Designing a minibinder against a viral virion structural protein

Target sequence: MYTRALYSFLLSQINTNLVVILINRPQLGIGTVLTPDEIDARLNITMAEAALWEISNYSRFIVTTPIITIPTRTAPTASLVATATFTPSGGPIGPFTHALVVRGANLTGASPANGNNRGSNVGTVVHIETVVSAPLSVAPPAVYNYTINLLLNEQA

Starting binder: DSFELRVNRRLLRRYVKEKDPSQKRILFSIQVAIFEKMSPEDRDKLIREVAKYPKEAPELYRMLKALQ

Predicted complex (target, then binder):
């Protein structure tokens, strides 16, 4: 079947060029139970669409040191874990409803995808997380912390 | 068939059946990342297989075609 090495290999395919962005898109669902339309929206959203709803006046978080955990006998789930911190500067950030883990070489650093350049957003949406108390705004000196926890479950 | 193609086919079979949006998104992302490393011949083979699932995987088909 699948070896533990295979699960680690699968997650390693997405462990570079990871960025966290914040968007204001309540249509992706902000409640604890998603409607069929909200499920469809989450399945269909592209990075290009997500960028249309990305908030301004913040810096995207570039993931530099994710930790990949290998499945064990009692926990047959591979994980990729990292922590993103968003610190407002010069004024509040938000409102935002979701933190998205996205992947793409053009989304990082000083490239055209750095920060608020929405027109050059080439990449994929890896994960969608509803923020606690969405829609959320964060003003200095508060910070928004998001723990990335990408899980790949064992299945047949 | 290459290792990458065999793995990506196996992921496709899971992707088309997956109902959990979070799992489906992660599978999509891994499949795209592996596809980027595949030879043009193997890319063609995978795209033809993804095309068999127009209702279950239209977004995967569009992304792979765009990367081709």
């Amino acid at each position: 079947m699948y070896t533990r090495a295979l699960y680690s290999f699968l997650l390693s395919q997405i462990n570079t060029n990871l960025v966290v962005i914040l968007i204001n898109r309540p249509q992706l669902g902000i409640g604890t139970v998603l409607t069929p339309d909200e499920i469809d929206a989450r399945l269909n959203i592209t990075m290009a669409e997500a960028a249309l709803w990305e908030i301004s006046n913040y810096s995207r978080f570039i993931v530099t040191t994710p930790i990949i955990t290998i499945p064990t006998r009692t926990a047959p789930t591979a994980s990729l874990v990292a922590t993103a911190t968003f610190t407002p500067s010069g004024g509040p950030i938000g409102p935002f409803t979701h933190a998205l883990v996205v992947r793409g070489a053009n989304l990082t650093g000083a490239s055209p995808a750095n920060g608020n350049n929405r027109g050059s957003n080439v990449g994929t949406v890896v994960h969608i997380e509803t923020v606690v108390s969405a829609p959320l705004s964060v003003a200095p000196p508060a910070v928004y912390n998001y723990t990335i926890n990408l899980l790949l479950n064992e299945q047949a | 068939d290459s290792f990458e193609l065999r793995v990506n086919r196996r992921l496709l079979r899971r992707y088309v059946k997956e109902k959990d949006p979070s799992q489906k998104r992660i599978l999509f992302s891994i499949q795209v990342a592996i596809f980027e490393k595949m030879s043009p011949e193997d890319r063609d083979k995978l795209i033809r297989e993804v095309a068999k699932y127009p209702k279950e995987a239209p977004e995967l088909y569009r992304m792979l075609k765009a990367l081709q």

Every structure and every effect on binding described here comes from computation, not experiment.

Round 1. How is the thermodynamic favourability of binding affected by changing the binder's Ile34 to Trp? Result: It is predicted to go down. In the binder's second helix, Ile34 rests against target Gln13. Trp keeps that contact and reaches target Phe9, but binder Phe3 loses its own contact with Phe9, so the large ring may simply displace a useful neighbour. The starting binder remains the template, the best design so far, on which each round builds.

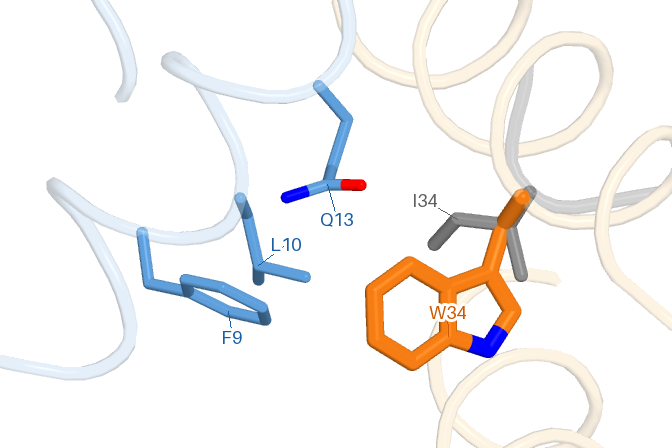
Ile34 to Trp beside target Phe9, Leu10 and Gln13, with the old side chain gray, the new one orange and target residues blue. These views use one predicted model apiece and draw its polar contacts as dashes; the discussion ignores those that don't recur across predictions.

Round 2. Would you expect Gln23 to Tyr with Ile30 to Phe to help this binder engage the target? Result: No, the pair should greatly hinder engagement. In the template's second helix, Gln23 hydrogen-bonds to the backbone of target Leu151 and Asn153, while Ile30 nestles against target Leu10, Gln13 and Ile14. The variant cannot be placed reliably on the target; either aromatic ring might be too bulky.

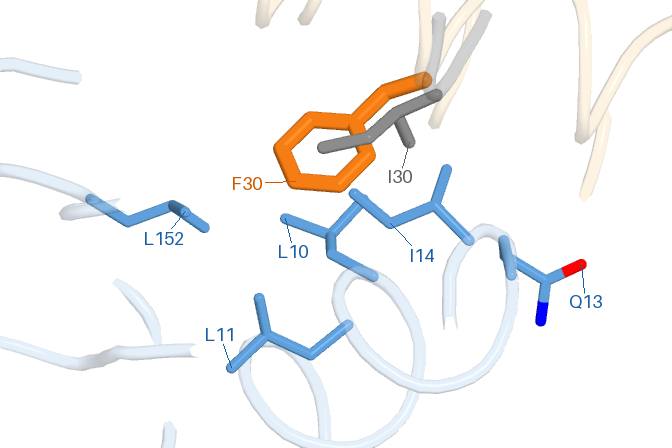
Ile30 to Phe near target Leu10, Leu11, Gln13, Ile14 and Leu152.

Round 3. Does Arg14 to Leu with Pro21 to Met compromise recognition of the target? Result: Yes, predicted recognition is compromised. Arg14, in the binder's first helix, hydrogen-bonds to the backbone of target Asn153 and lies against Gln155. Leu loses the bond and only grazes Gln155. Met21 retains proline's contacts with target Ile39 and Leu43, making the lost bond the likelier cause, though the substitutions are not separated.

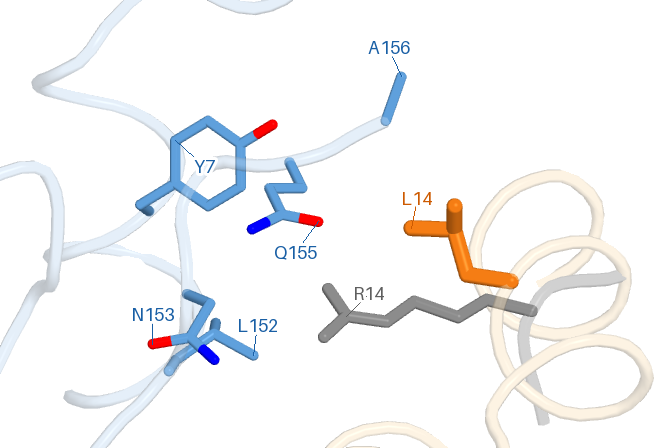
Arg14 to Leu near target Leu152, Asn153 and Gln155.

Round 4. Sort Arg14 to Ile with Ser22 to Lys into one of three bins: stronger binder, weaker binder, or no change. Result: A much weaker binder is predicted, with no dependable bound structure. An Ile side chain cannot supply arginine's hydrogen bond to target Asn153. Lys also adds length and charge where Ser22 only brushes target His127, so either could contribute.

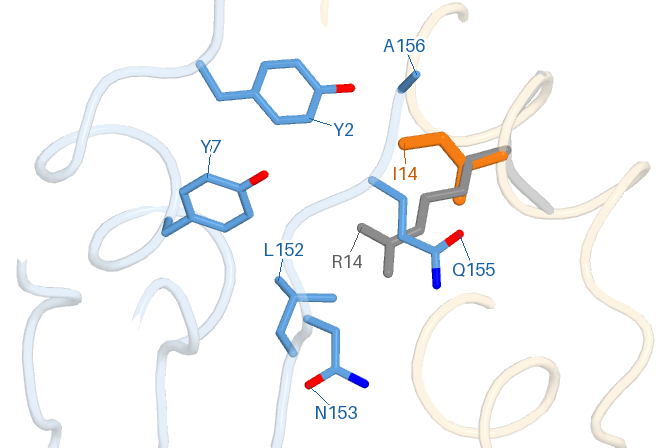
Arg14 to Ile, overlaid on the template's pose, near target Tyr2, Asn153 and Gln155.

Round 5. Does Arg14 to Gln with Gln23 to Tyr strengthen or weaken the complex? Result: It greatly weakens the modelled complex, leaving the binder's placement uncertain. Both original residues hydrogen-bond to the backbone at the target's C-terminal end. Their replacements can also form hydrogen bonds, but may have the wrong reach or shape.

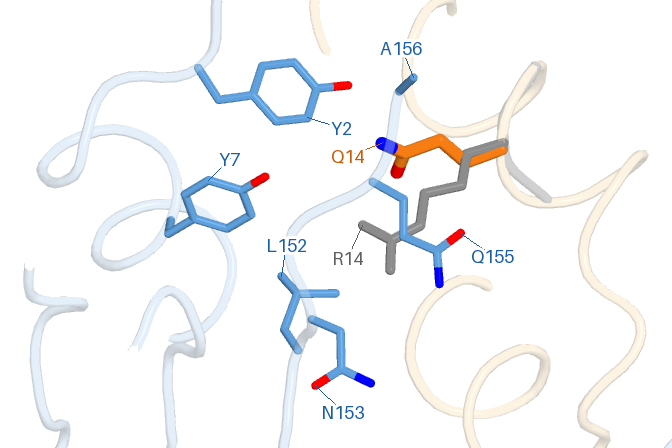
Arg14 to Gln, overlaid on the template's pose, near target Tyr7, Asn153 and Gln155.

Round 6. Is binding impaired by Phe3 to Arg with Ala33 to Ile? Result: Yes, predicted binding is impaired. Arg3 still touches target Phe9, as Phe3 does. Whereas Ala33 sits against target Gln13, Ile33 meets target Arg103, and binder Glu36 loses its salt bridge to that arginine. Binder Ile30 also loses contact with target Ile14. Crowding by Ile33 is plausible, but Arg3 may share the cost.

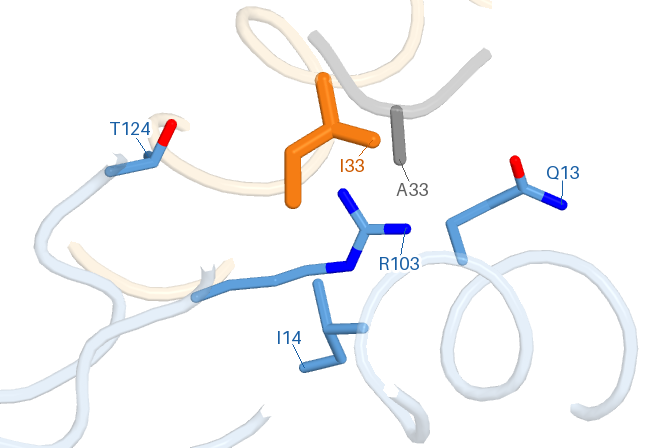
Ala33 to Ile among target Gln13, Ile14, Arg103 and Thr124.

Round 7. How does the thermodynamic favourability of binding respond to Ser29 to Val? Result: It goes up in the prediction. Midway along the binder's second helix, Ser29 hydrogen-bonds to the backbone of target Val125 and touches Val126. Val gives up the bond but contacts both Val126 and target Ile14, while binder Gln23 gains contact with target Leu152. Filling this hydrophobic space apparently outweighs the lost bond and some lost packing at binder positions 21, 24 and 25. Val29 joins the template.

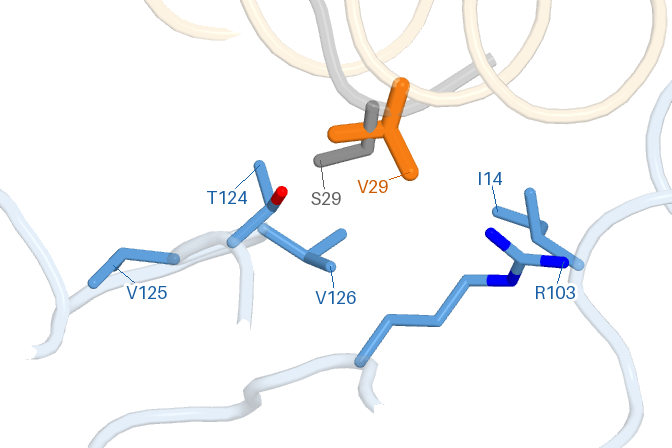
Ser29 to Val near target Ile14, Val125 and Val126.

Round 8. Would you expect Gln23 to Tyr with Ile30 to Val to help engagement? Result: No, it should hinder engagement severely, and no trustworthy bound structure emerges. Val offers less surface than Ile to target Leu10 and Ile14, while Tyr removes the amide that bonds to the target's Leu151 and Asn153 backbone. Tyr23 again accompanies a large loss, which casts suspicion on it without isolating it.

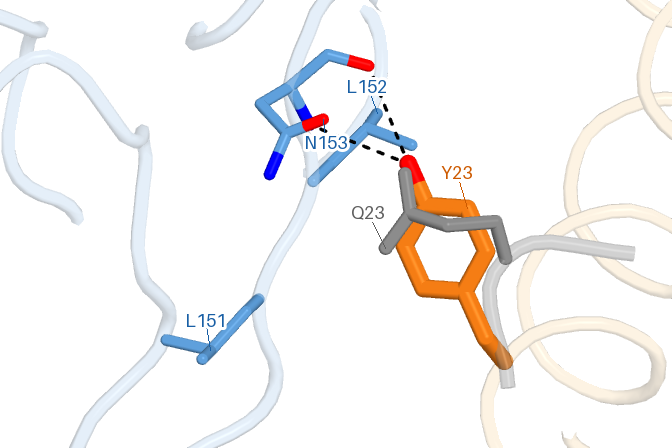
Gln23 to Tyr beside target Leu151, Leu152 and Asn153.

Round 9. Does Arg25 to Leu compromise recognition? Result: Yes, modelled recognition is badly compromised. From the binder's second helix, Arg25 hydrogen-bonds to the backbone of target Leu43 and Val125 and leans on Val126. Leu retains only the Val126 contact. With just one substitution made, the missing bonds are a likely explanation.

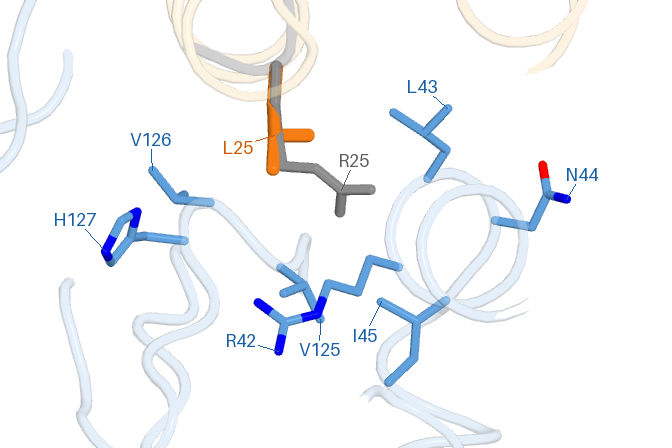
Arg25 to Leu near target Leu43, Val125 and Val126.

Round 10. Where does Arg10 to Met with Ile26 to Leu belong: stronger binder, weaker binder, or no change? Result: Stronger binder, as computed. In the first helix, Met10 keeps arginine's packing against target Tyr2 and adds a hydrogen bond to it involving the backbone. Ile26 touches target Leu150 and Leu152, whereas Leu26 touches only Leu152. The new bond or a more comfortable hydrophobic fit could explain the gain, and neither substitution can be credited alone. Both enter the template.

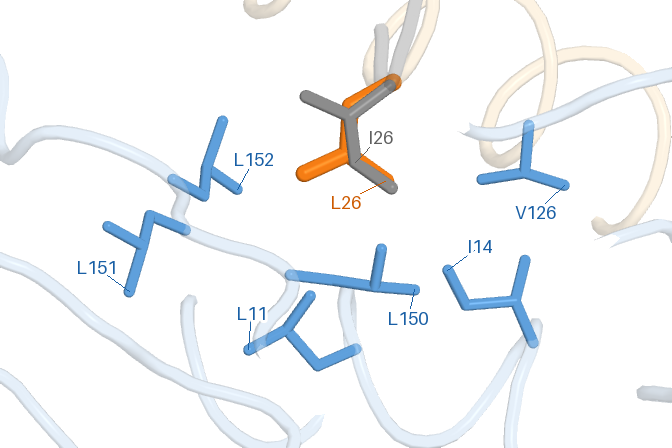
Ile26 to Leu near target Val126, Leu150 and Leu152.

Round 11. Does Pro21 to Ser with Ile30 to Ser strengthen or weaken the complex? Result: It is predicted to weaken it sharply, with the binding arrangement unresolved. Pro21 lies against target Leu43, and Ile30 against target Leu10 and Ile14. Small polar serines would probably cover these greasy surfaces poorly.

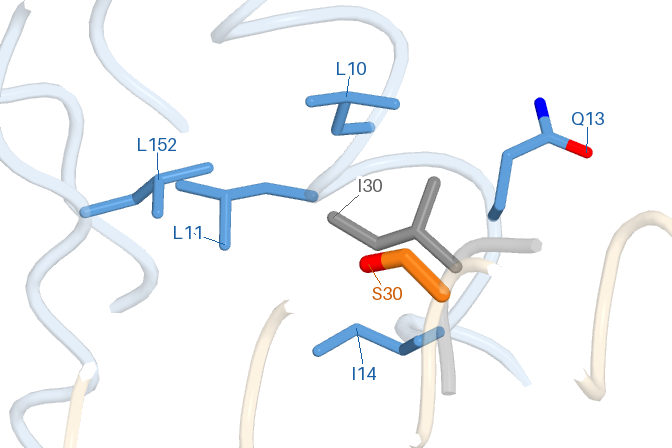
Ile30 to Ser near target Leu10, Gln13 and Ile14.

Round 12. Is binding impaired by Arg25 to Leu in the updated template? Result: Yes, it is heavily impaired in the model. Leu spreads its packing from target Val126 to Val125 and Ile128, but arginine's hydrogen bond to the target's Leu43 backbone disappears, as does the salt bridge from binder Glu36 to target Arg103. Extra hydrophobic contact seems a poor replacement for these polar links.

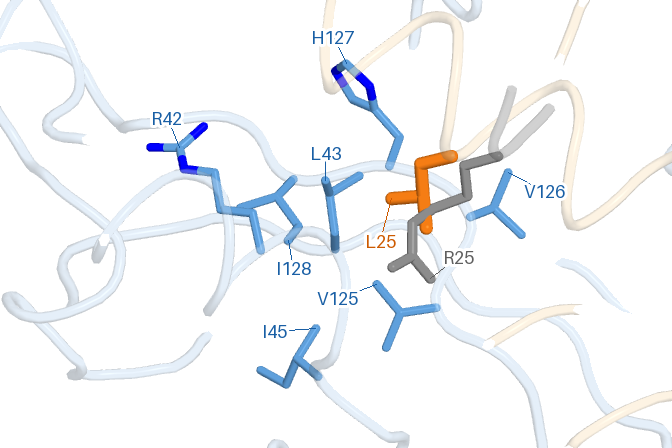
Arg25 to Leu near target Leu43, Val125, Val126 and Ile128.

Round 13. How is the favourability of binding affected by Arg25 to His with Met63 to Arg? Result: It is essentially unaffected in the prediction. His25 still touches target Val126 and hydrogen-bonds to the backbone of Val125 instead of Leu43. In the binder's fourth helix, Arg63 hydrogen-bonds to target Thr124, which Met63 scarcely reaches. Keeping a backbone bond may be why His fares better than Leu, although Arg63 could be masking a loss. The template stays unchanged.

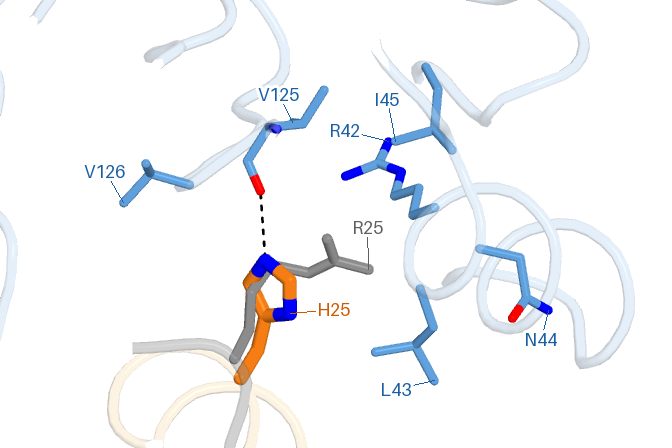
Arg25 to His near target Leu43, Val125 and Val126.

Round 14. Would you expect Arg14 to Met with Pro21 to Asp to help the binder engage? Result: No, they should hinder it considerably. Met14 contacts target Tyr2 and Gln155 but lacks arginine's hydrogen bond to the Asn153 backbone. Asp21 touches target Leu43 as proline does, but sets a negative charge against a hydrophobic side chain. Both changes could be costly.

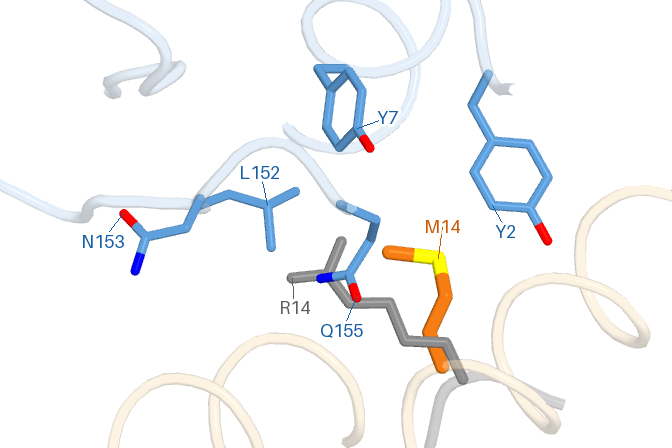
Arg14 to Met near target Tyr2, Asn153 and Gln155.

Round 15. Does Leu27 to Asp with Ile30 to Trp compromise recognition? Result: Yes, predicted recognition suffers greatly, and the binder finds no convincing position. Leu27 rests on target Leu152, where a carboxylate would be expensive to bury. Trp may also overfill the space Ile30 occupies against target Leu10 and Ile14.

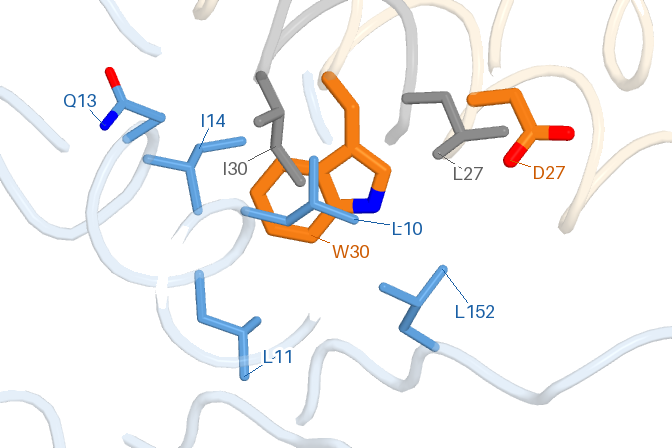
Leu27 to Asp and Ile30 to Trp near target Leu10, Ile14 and Leu152.

Round 16. Sort Leu26 to Arg with Lys37 to Ser: stronger binder, weaker binder, or no change? Result: A far weaker binder is expected, and its bound structure is unreliable. Arg brings charge to the spot where Leu26 meets target Leu152, and Ser is probably too short to reproduce the hydrogen bond from Lys37 to target Gln13. Their separate effects are unknown.

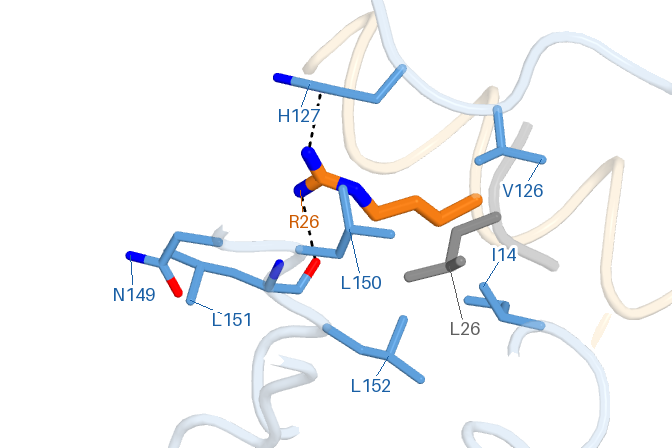
Leu26 to Arg near target Val126, Leu150 and Leu152.

Round 17. Does Pro58 to Gly strengthen or weaken the complex? Result: It does neither to any clear degree in the model. This position in the binder's fourth helix makes no consistent contact with the target as either residue, which probably explains the indifference. The template keeps Pro58.

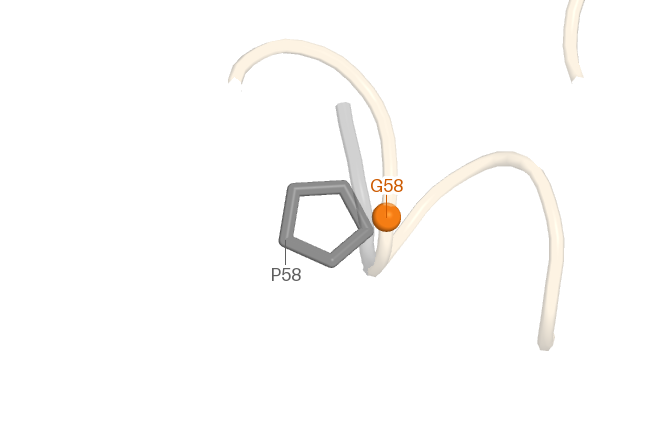
Pro58 to Gly, with no target residue close enough to draw.

The best design carries Arg10 to Met, Ile26 to Leu and Ser29 to Val. It is predicted to bind far better than the starting binder, and its interface is modelled with confidence.

Final binder: DSFELRVNRMLLRRYVKEKDPSQKRLLFVIQVAIFEKMSPEDRDKLIREVAKYPKEAPELYRMLKALQ

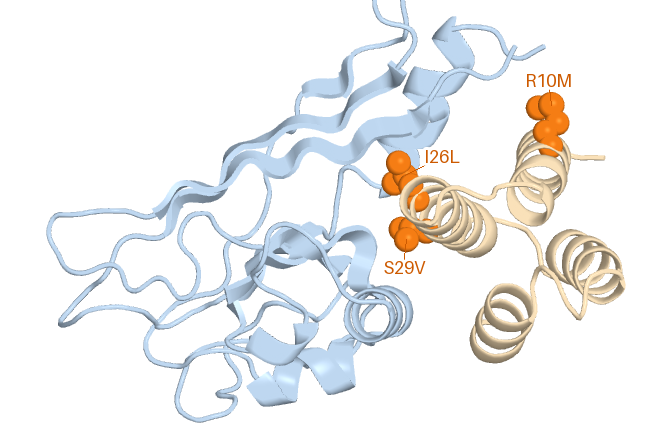
The whole final complex, with the target pale blue, the binder pale orange and side chains that differ from the start as orange spheres.

The predictions favor a binder whose second helix presents medium-sized hydrophobic side chains: Leu26 and Leu27 against target Leu152, Val29 against target Val126, and Ile30 against target Leu10 and Ile14. The first helix adds Phe3 on target Phe9 and Met10 on target Tyr2. Val29 is the only gain traced to a single substitution.

Around this core, they favor side chains that hydrogen-bond to the target's backbone: Arg14 to Asn153, Gln23 to Leu151 and Asn153, and Arg25 to Leu43. The evidence is firmest at position 25, since the others change only in pairs. Binder Glu36 and Lys37 add polar links to target Arg103 and Gln13.

The predictions disfavor Leu at 25 and Trp at 34. Less certainly, because these come from paired substitutions, they argue against replacing Arg14, Gln23 or Ile30, enlarging Ala33, or putting charge at binder positions 21, 26 and 27, which face the target's leucines.